Interviewer: The target is the BppU N-terminal domain-containing protein from Phycisphaerae bacterium SG8_4.

Target sequence: MFKLVTIPQLTWADTETAAQTVNLFDRGQVSQISVKVNDNTGNRTVQVTISDENAGQLYDKSLIPENAVTVYHATKDTEDFHEFVIGPGCTLKVTPSGDPGASGLEVDIVLGMEE

Starting antibody Fv, numbered sequentially along each chain: VH: DVQLQESGPSLVKPSQTLSLTCSVTGDSITNDSWSWIRKFPGNRLEYMGYVLTDGDTRYNPSLKSRISITRDTSKNQYYLDLNSVTTEDTATYYCANADLDYWGQGTLVTVSA VL: DIVLTQSPATLSVTPGNSVSLSCRASQSINNDLHWYQQKSHESPRLLIKYASTRVSGIPSRFSGSGSGTDFTLSINSVETEDFGMYFCQQVRTTHYTFGGGTKLEIK

Backbone model:
Amino acid sequence: MFKLVTIPQLTWADTETAAQTVNLFDRGQVSQISVKVNDNTGNRTVQVTISDENAGQLYDKSLIPENAVTVYHATKDTEDFHEFVIGPGCTLKVTPSGDPGASGLEVDIVLGMEE
Amino acid sequence: DVQLQESGPSLVKPSQTLSLTCSVTGDSITNDSWSWIRKFPGNRLEYMGYVLTDGDTRYNPSLKSRISITRDTSKNQYYLDLNSVTTEDTATYYCANADLDYWGQGTLVTVSA
Amino acid sequence: DIVLTQSPATLSVTPGNSVSLSCRASQSINNDLHWYQQKSHESPRLLIKYASTRVSGIPSRFSGSGSGTDFTLSINSVETEDFGMYFCQQVRTTHYTFGGGTKLEIK
Repeated sequence: MFKLVTIPQLTWADTETAAQTVNLFDRGQVSQISVKVNDNTGNRTVQVTISDENAGQLYDKSLIPENAVTVYHATKDTEDFHEFVIGPGCTLKVTPSGDPGASGLEVDIVLGMEE
Repeated sequence: DVQLQESGPSLVKPSQTLSLTCSVTGDSITNDSWSWIRKFPGNRLEYMGYVLTDGDTRYNPSLKSRISITRDTSKNQYYLDLNSVTTEDTATYYCANADLDYWGQGTLVTVSA
Repeated sequence: DIVLTQSPATLSVTPGNSVSLSCRASQSINNDLHWYQQKSHESPRLLIKYASTRVSGIPSRFSGSGSGTDFTLSINSVETEDFGMYFCQQVRTTHYTFGGGTKLEIK
């Protein structure tokens, strides 16, 4: 059964650049990742990584566009994103490319997965 | 305004390490991500890699074990080290931020016996 | 690696005429493509982000279009200051790549 798992919005204030990490508790095979980045004063992009405590890095995408909603789909033939399984012990980390400025940075992530 | 300036040798011998410095003024390097790009004779551009705000790095696979990008936040500088150079590494080297809004002037490095 | 093929390699134009520069990607990159201009003895200058978004301060005679694999930079009524190299760059994958460039020169 396909489901969407919404990550609570991550925010950074002016001058904040530190990565933020979220624990993942939902189980499933991830086939779609949606990343929304606000129109921020600094024009900053974000890096998203997903890691498992045992298997290591499962997903790594850098410089995801600001002022956009970008949807990444796993396909059999894609070289950069293959389906992977998550569950407890996995983390999602978001790292800004730099200082977002006065507007701050707002990142919304949705995982599309099969249970 | 953020400004970037490359510095380092203009001539390097084959098999040596090419080491360049980018000096950043107008902002702290911890507030941005920083990259190195090179332009070969014949105008081909190659993205070499970058360092993120948390110090994590990403490198061009073609350069993988030869390249290192590091930073020194106390000097507001970041660095390129390219090991085991050959004449094919002759290029103009640019430092730039991750958004590529701020570029250095570029520095020509020639690799020659 | 995603290969970007720019055409033509050289484009000769009389000022006042309009031109289109092509960039083709070896696989779909959606709209994750940037365009740069580099004049002689200068650093590259970002013109267009994400296929069609003109950077602040770039003249309106520059425009970008396309998605997927086929992208175009258009310059309406070329001015003498526009001559130089033009590069496309994909930002879809963590391994960024540039096209081979198009030289825009006076006819």

Designer: All structures and outcomes here are computed predictions, with no experimental confirmation.

Interviewer: What happens with heavy-chain Asn31Gly and Ala98Thr, plus light-chain Val55Ala?

Designer: Predicted affinity is much higher, and this becomes the working design. In CDR-H1, Gly31 keeps the backbone hydrogen bond to target Asp99 but loses the side-chain packing. Position 98 still only grazes target Leu63, and position 55 makes no lasting contact. Elsewhere, heavy-chain Tyr50 switches its hydrogen bond from target Ser62 to Gln47, while heavy-chain Asp56 and Arg58 gain partners in target Lys93 and Thr49. A light-chain salt bridge is lost. The interface seems to settle differently, but no single change can take the credit.

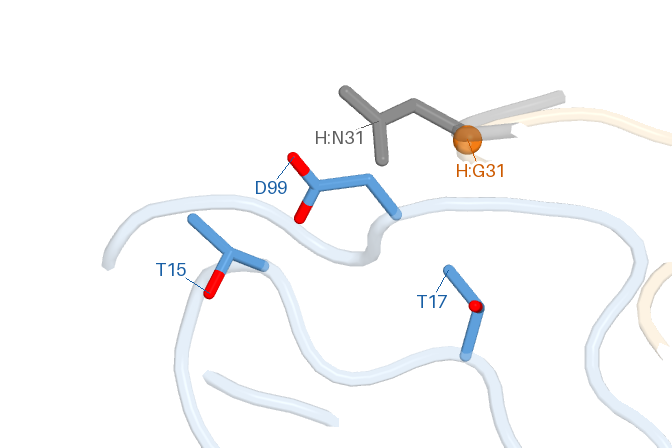
Heavy-chain Asn31Gly near target Thr15, Thr17 and Asp99, with the old side chain gray, the new orange and target residues blue. Dashes in these pictures mark polar contacts in a single prediction; the text goes by what most predictions agree on, which may be fewer bonds.

Interviewer: How about heavy-chain Leu52His with light-chain Val91Ser?

Designer: That is a large predicted loss, with no reliable pose. In the working design, Leu52 in CDR-H2 rests against target Gln47 and Thr95, and Val91 in CDR-L3 against target Leu63. Both replacements are more polar and may weaken that packing.

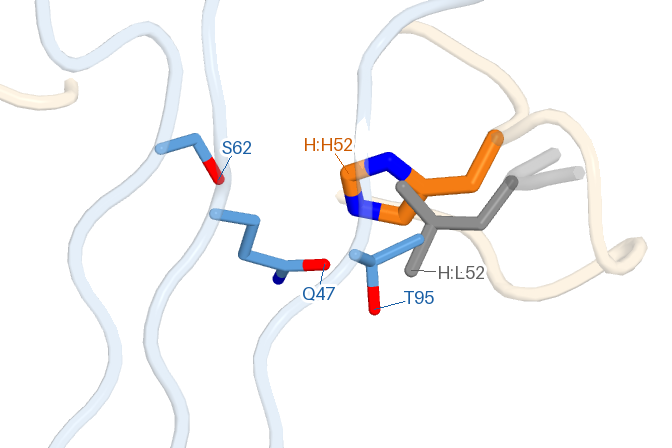
Heavy-chain Leu52His with target Gln47, Ser62 and Thr95.

Interviewer: And heavy-chain Asp56Arg alone?

Designer: It is predicted to bind far more weakly, and its placement is uncertain. Asp56 in CDR-H2 forms a salt bridge with target Lys93. Arginine reverses the charge, probably turning attraction into repulsion.

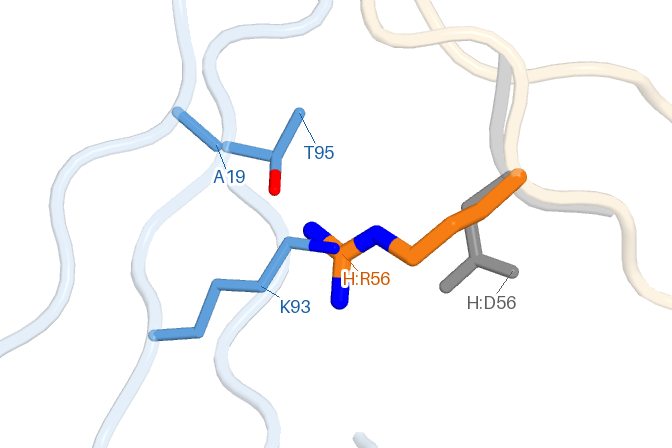
Heavy-chain Asp56Arg, overlaid on the earlier pose, near target Ala19, Lys93 and Thr95.

Interviewer: What about heavy-chain Asp56Asn and Arg58Glu, with light-chain Tyr96Arg?

Designer: Predicted affinity falls sharply, and no dependable complex emerges. Asn56 lacks the charge that pairs with target Lys93. Glu58 puts an acid where arginine bridges to target Asp60 and hydrogen-bonds to Thr49. In CDR-L3, Tyr96 gives up a ring that covers target Leu63 and bonds to Ser62. Any of these could be responsible.

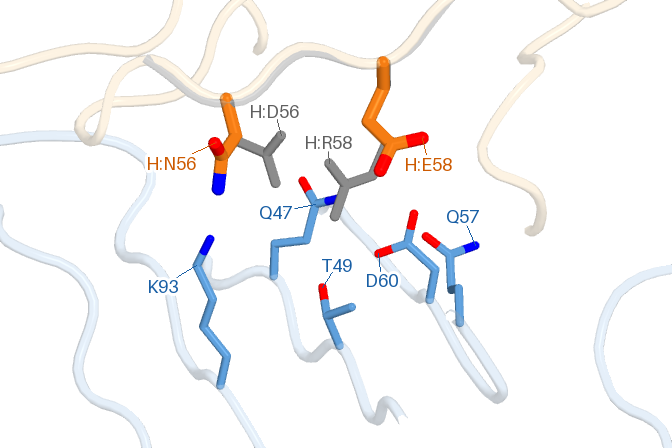
Heavy-chain Arg58Glu and Asp56Asn, overlaid on the earlier pose, near target Thr49, Asp60 and Lys93.

Interviewer: Suppose we take heavy-chain Asp32Asn with light-chain Thr94Val and Tyr96Glu?

Designer: The predicted loss is large, and the pose is unresolved. Asn32 cannot keep the aspartate's salt bridge to target Arg44. Val94 removes a hydroxyl beside target Asp60, and Glu96 brings charge to the hydrophobic Leu63 contact. Their effects cannot be separated.

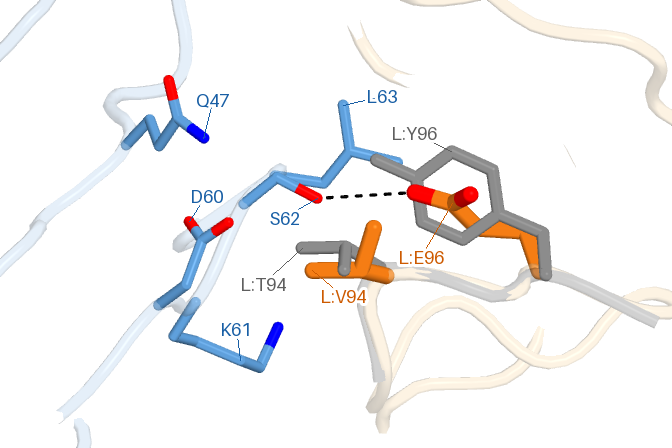
Light-chain Tyr96Glu and Thr94Val near target Asp60, Ser62 and Leu63.

Interviewer: How does heavy-chain Thr53His fare with light-chain Tyr50Leu?

Designer: Binding is predicted to be much weaker, without a trustworthy pose. Thr53 in CDR-H2 nestles against target Thr17 and hydrogen-bonds to its backbone, a fit histidine may not reproduce. Tyr50 in CDR-L2 lies against target Leu63 and Pro65 and bonds to the Leu63 backbone, which a leucine side chain cannot do.

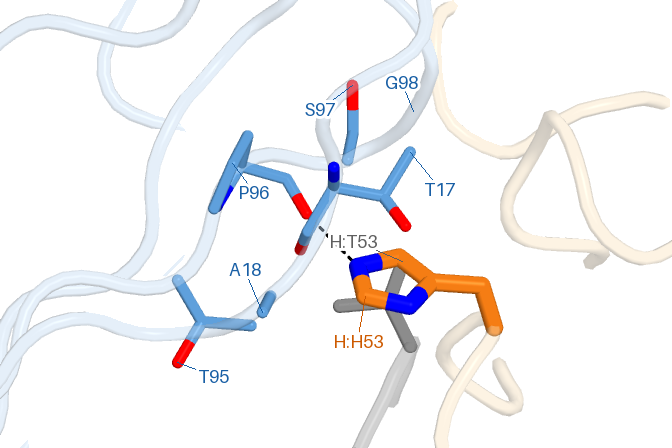
Heavy-chain Thr53His near target Thr17, Thr95 and Pro96.

Interviewer: And heavy-chain Ser33Leu with Thr53Ser?

Designer: Predicted affinity is far lower, with the binding arrangement in doubt. Ser33 in CDR-H1 hydrogen-bonds to the target Ser97 backbone through both its own backbone and its hydroxyl. Leucine removes that hydroxyl and may crowd the pairing. Ser53 keeps a hydroxyl but lacks threonine's methyl, perhaps loosening the packing on target Thr17.

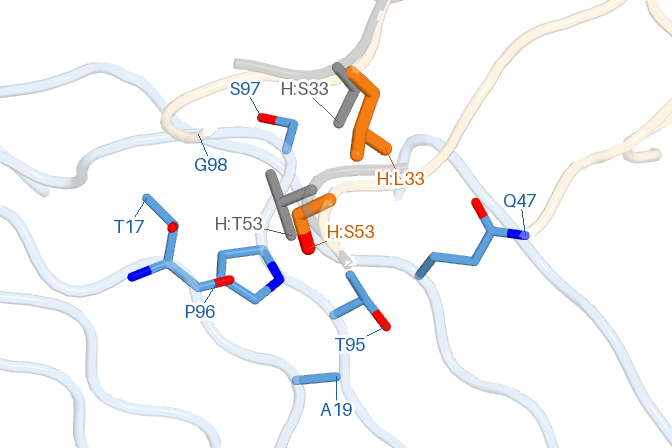
Heavy-chain Thr53Ser and Ser33Leu, overlaid on the earlier pose, near target Thr17 and Ser97.

Interviewer: What comes of heavy-chain Asp32Tyr and Thr53Phe, plus light-chain Tyr50Phe?

Designer: A heavy predicted loss, again with no settled pose. These changes remove the charge facing target Arg44 and the hydroxyls available to the Thr17 and Leu63 backbones. The two added rings may also be too bulky, though nothing isolates a cause.

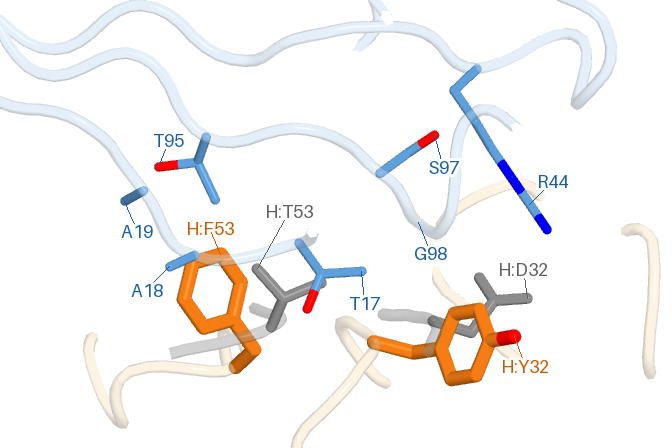
Heavy-chain Thr53Phe and Asp32Tyr near target Thr17, Arg44 and Ser97.

Interviewer: What does heavy-chain Tyr50Asp do?

Designer: It is predicted to bind much more weakly. Tyr50 in CDR-H2 hydrogen-bonds to target Gln47, whereas the shorter aspartate makes no consistent contact. Heavy-chain Leu52 also loses its packing, and heavy-chain Arg58 trades target Thr49 for Ser62. Tyrosine's reach and bulk may therefore help position its neighbors.

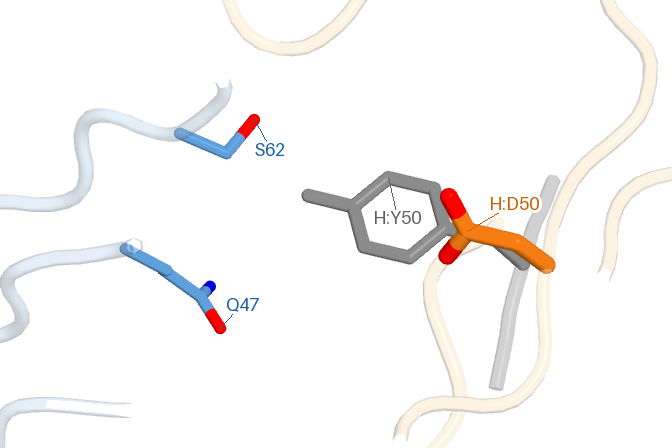
Heavy-chain Tyr50Asp with target Gln47 and Ser62.

Interviewer: How about heavy-chain Arg58Lys with light-chain Thr94Asp?

Designer: Predicted affinity drops steeply, leaving no credible pose. Both original residues contact target Asp60. Lysine keeps the positive charge but may not span Asp60 and Thr49 as arginine's broad tip does, while Asp94 could repel Asp60.

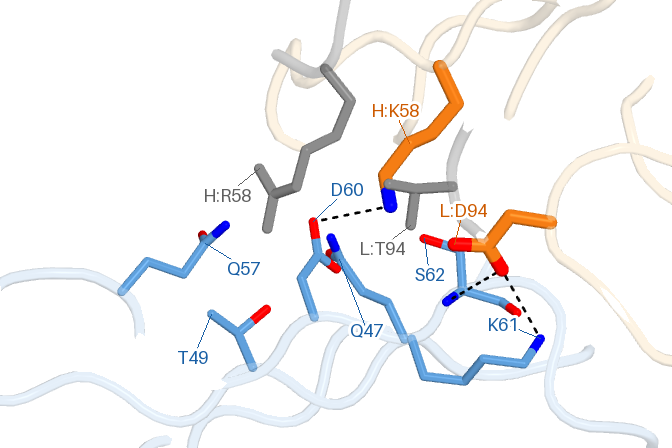
Light-chain Thr94Asp and heavy-chain Arg58Lys near target Thr49, Asp60 and Lys61.

Interviewer: And light-chain Arg92Tyr?

Designer: This variant is predicted to bind more tightly and becomes the working design. In CDR-L3, arginine lies against target Asp80 without forming a salt bridge. Tyrosine keeps that packing and adds a hydrogen bond. Light-chain Gln27 also bonds to Asp80, and light-chain Ile2 and Thr93 meet target Glu79. The ring seems to seat the light chain better against this acidic loop.

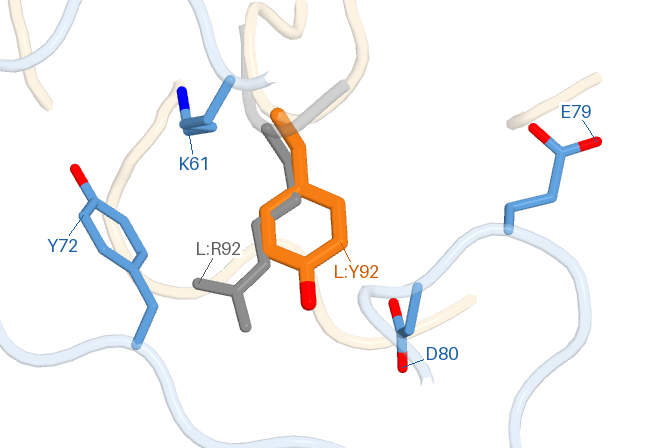
Light-chain Arg92Tyr near target Tyr72, Glu79 and Asp80.

Interviewer: What about heavy-chain Leu52Phe?

Designer: The prediction is a large loss of affinity. Phenylalanine still touches target Gln47 but loses leucine's contact with Thr95. Heavy-chain Tyr50 stops packing against Gln47, and heavy-chain Arg58 loses its bond to target Thr49. Together with the histidine variant, this suggests that leucine's branched shape fits better than a ring.

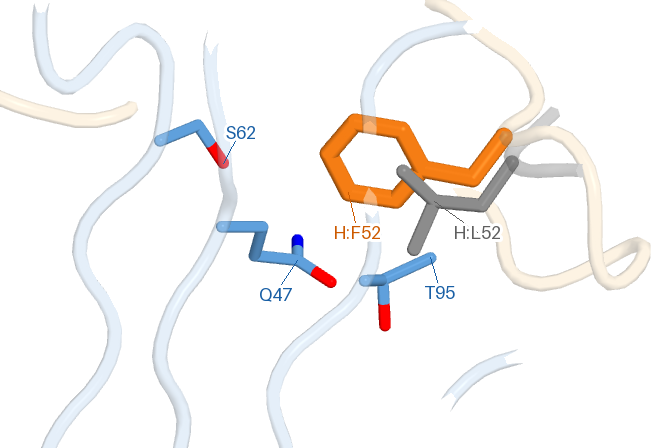
Heavy-chain Leu52Phe with target Gln47, Ser62 and Thr95.

Interviewer: What happens with heavy-chain Gly31Asn and light-chain Thr94Asn?

Designer: Predicted affinity is essentially unchanged, so neither is kept. Asn31 regains packing on target Asp99 but loses a backbone bond that glycine now makes to target Arg44. Asn94 adds hydrogen bonds to target Asp60 and Ser62, while light-chain Asp32 loses its salt bridge to target Lys61. Gains and losses may cancel.

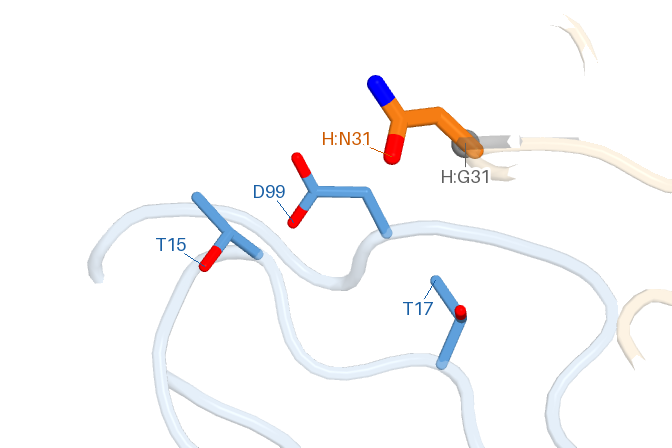
Heavy-chain Gly31Asn near target Thr15, Thr17 and Asp99.

Interviewer: And light-chain Asp32Val with Tyr92Trp?

Designer: That pair is predicted to bind far more weakly. In CDR-L1, Val32 exchanges the salt bridge to target Lys61 for packing on Pro65. Trp92 leaves target Asp80 for Thr70 and Tyr72, and heavy-chain Tyr50 and Leu52 lose contact with target Gln47. The new packing apparently cannot compensate.

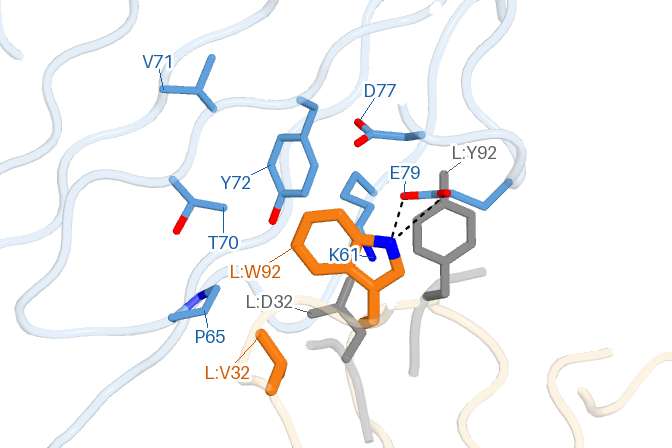
Light-chain Tyr92Trp and Asp32Val near target Lys61, Pro65, Thr70 and Tyr72.

Interviewer: How do heavy-chain Thr98Leu and Asp99Gln fare?

Designer: They give a predicted gain, and both join the working design. In CDR-H3, Leu98 packs against target Leu63, which threonine hardly reaches. Gln99 surrenders the salt bridge to target Arg44 but keeps hydrogen bonds to Thr45 and Ser97, adds bonds to the Asn43 and Thr45 backbones, and rests against Thr45. Longer side chains plausibly fill this area better, though either change could drive the gain. Light-chain Tyr92 loses its hydrogen bond to target Asp80, so that bond seems dispensable.

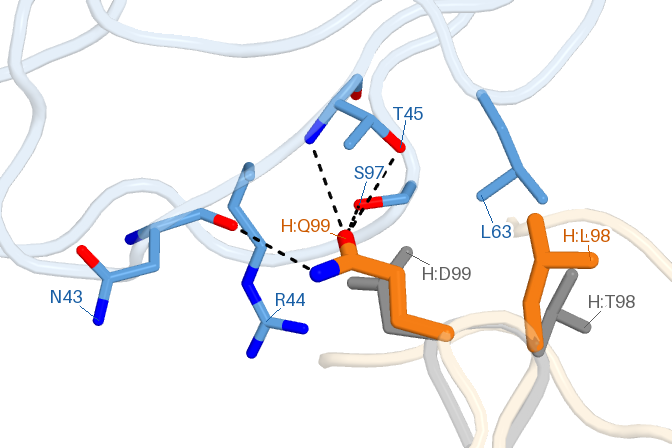
Heavy-chain Asp99Gln and Thr98Leu near target Asn43, Arg44, Thr45, Leu63 and Ser97.

Interviewer: Which design is best overall?

Designer: That one, with far higher predicted affinity than the start and a confidently modelled interface. It carries heavy-chain Asn31Gly, Ala98Leu and Asp99Gln, and light-chain Val55Ala and Arg92Tyr.

Its sequence is: VH: DVQLQESGPSLVKPSQTLSLTCSVTGDSITGDSWSWIRKFPGNRLEYMGYVLTDGDTRYNPSLKSRISITRDTSKNQYYLDLNSVTTEDTATYYCANLQLDYWGQGTLVTVSA VL: DIVLTQSPATLSVTPGNSVSLSCRASQSINNDLHWYQQKSHESPRLLIKYASTRASGIPSRFSGSGSGTDFTLSINSVETEDFGMYFCQQVYTTHYTFGGGTKLEIK

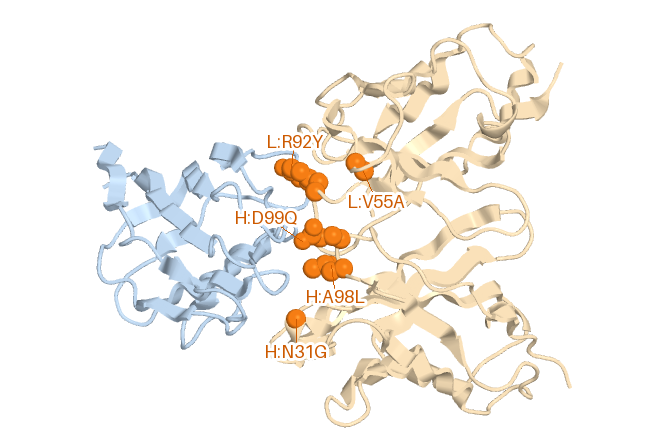
The whole final complex, with the target pale blue, the binder pale orange and side chains that differ from the start as orange spheres.

Interviewer: What does this target want from a binder?

Designer: The predictions favor matched charges: heavy-chain Asp54 and Asp56 at target Lys93, heavy-chain Arg58 at Asp60, heavy-chain Asp32 at Arg44, and light-chain Asp32 at Lys61. They favor heavy-chain Tyr50 and Leu52 over target Gln47, and the small hydroxyl side chains of heavy-chain Ser33 and Thr53 against the target backbone.

Target Leu63 suits hydrophobic packing from heavy-chain Leu98 and light-chain Val91 and Tyr96, with light-chain Tyr50 bonding to its backbone. Neutral, polar heavy-chain Gln99 suits target Thr45, and light-chain Tyr92 suits Asp80.

The predictions argue against a positive charge at heavy-chain 56, a short acid at heavy-chain 50 and an aromatic ring at heavy-chain 52. Replacing the small hydroxyl residues or stripping polar groups from the light-chain contacts also looks risky, though that evidence comes only from combined changes.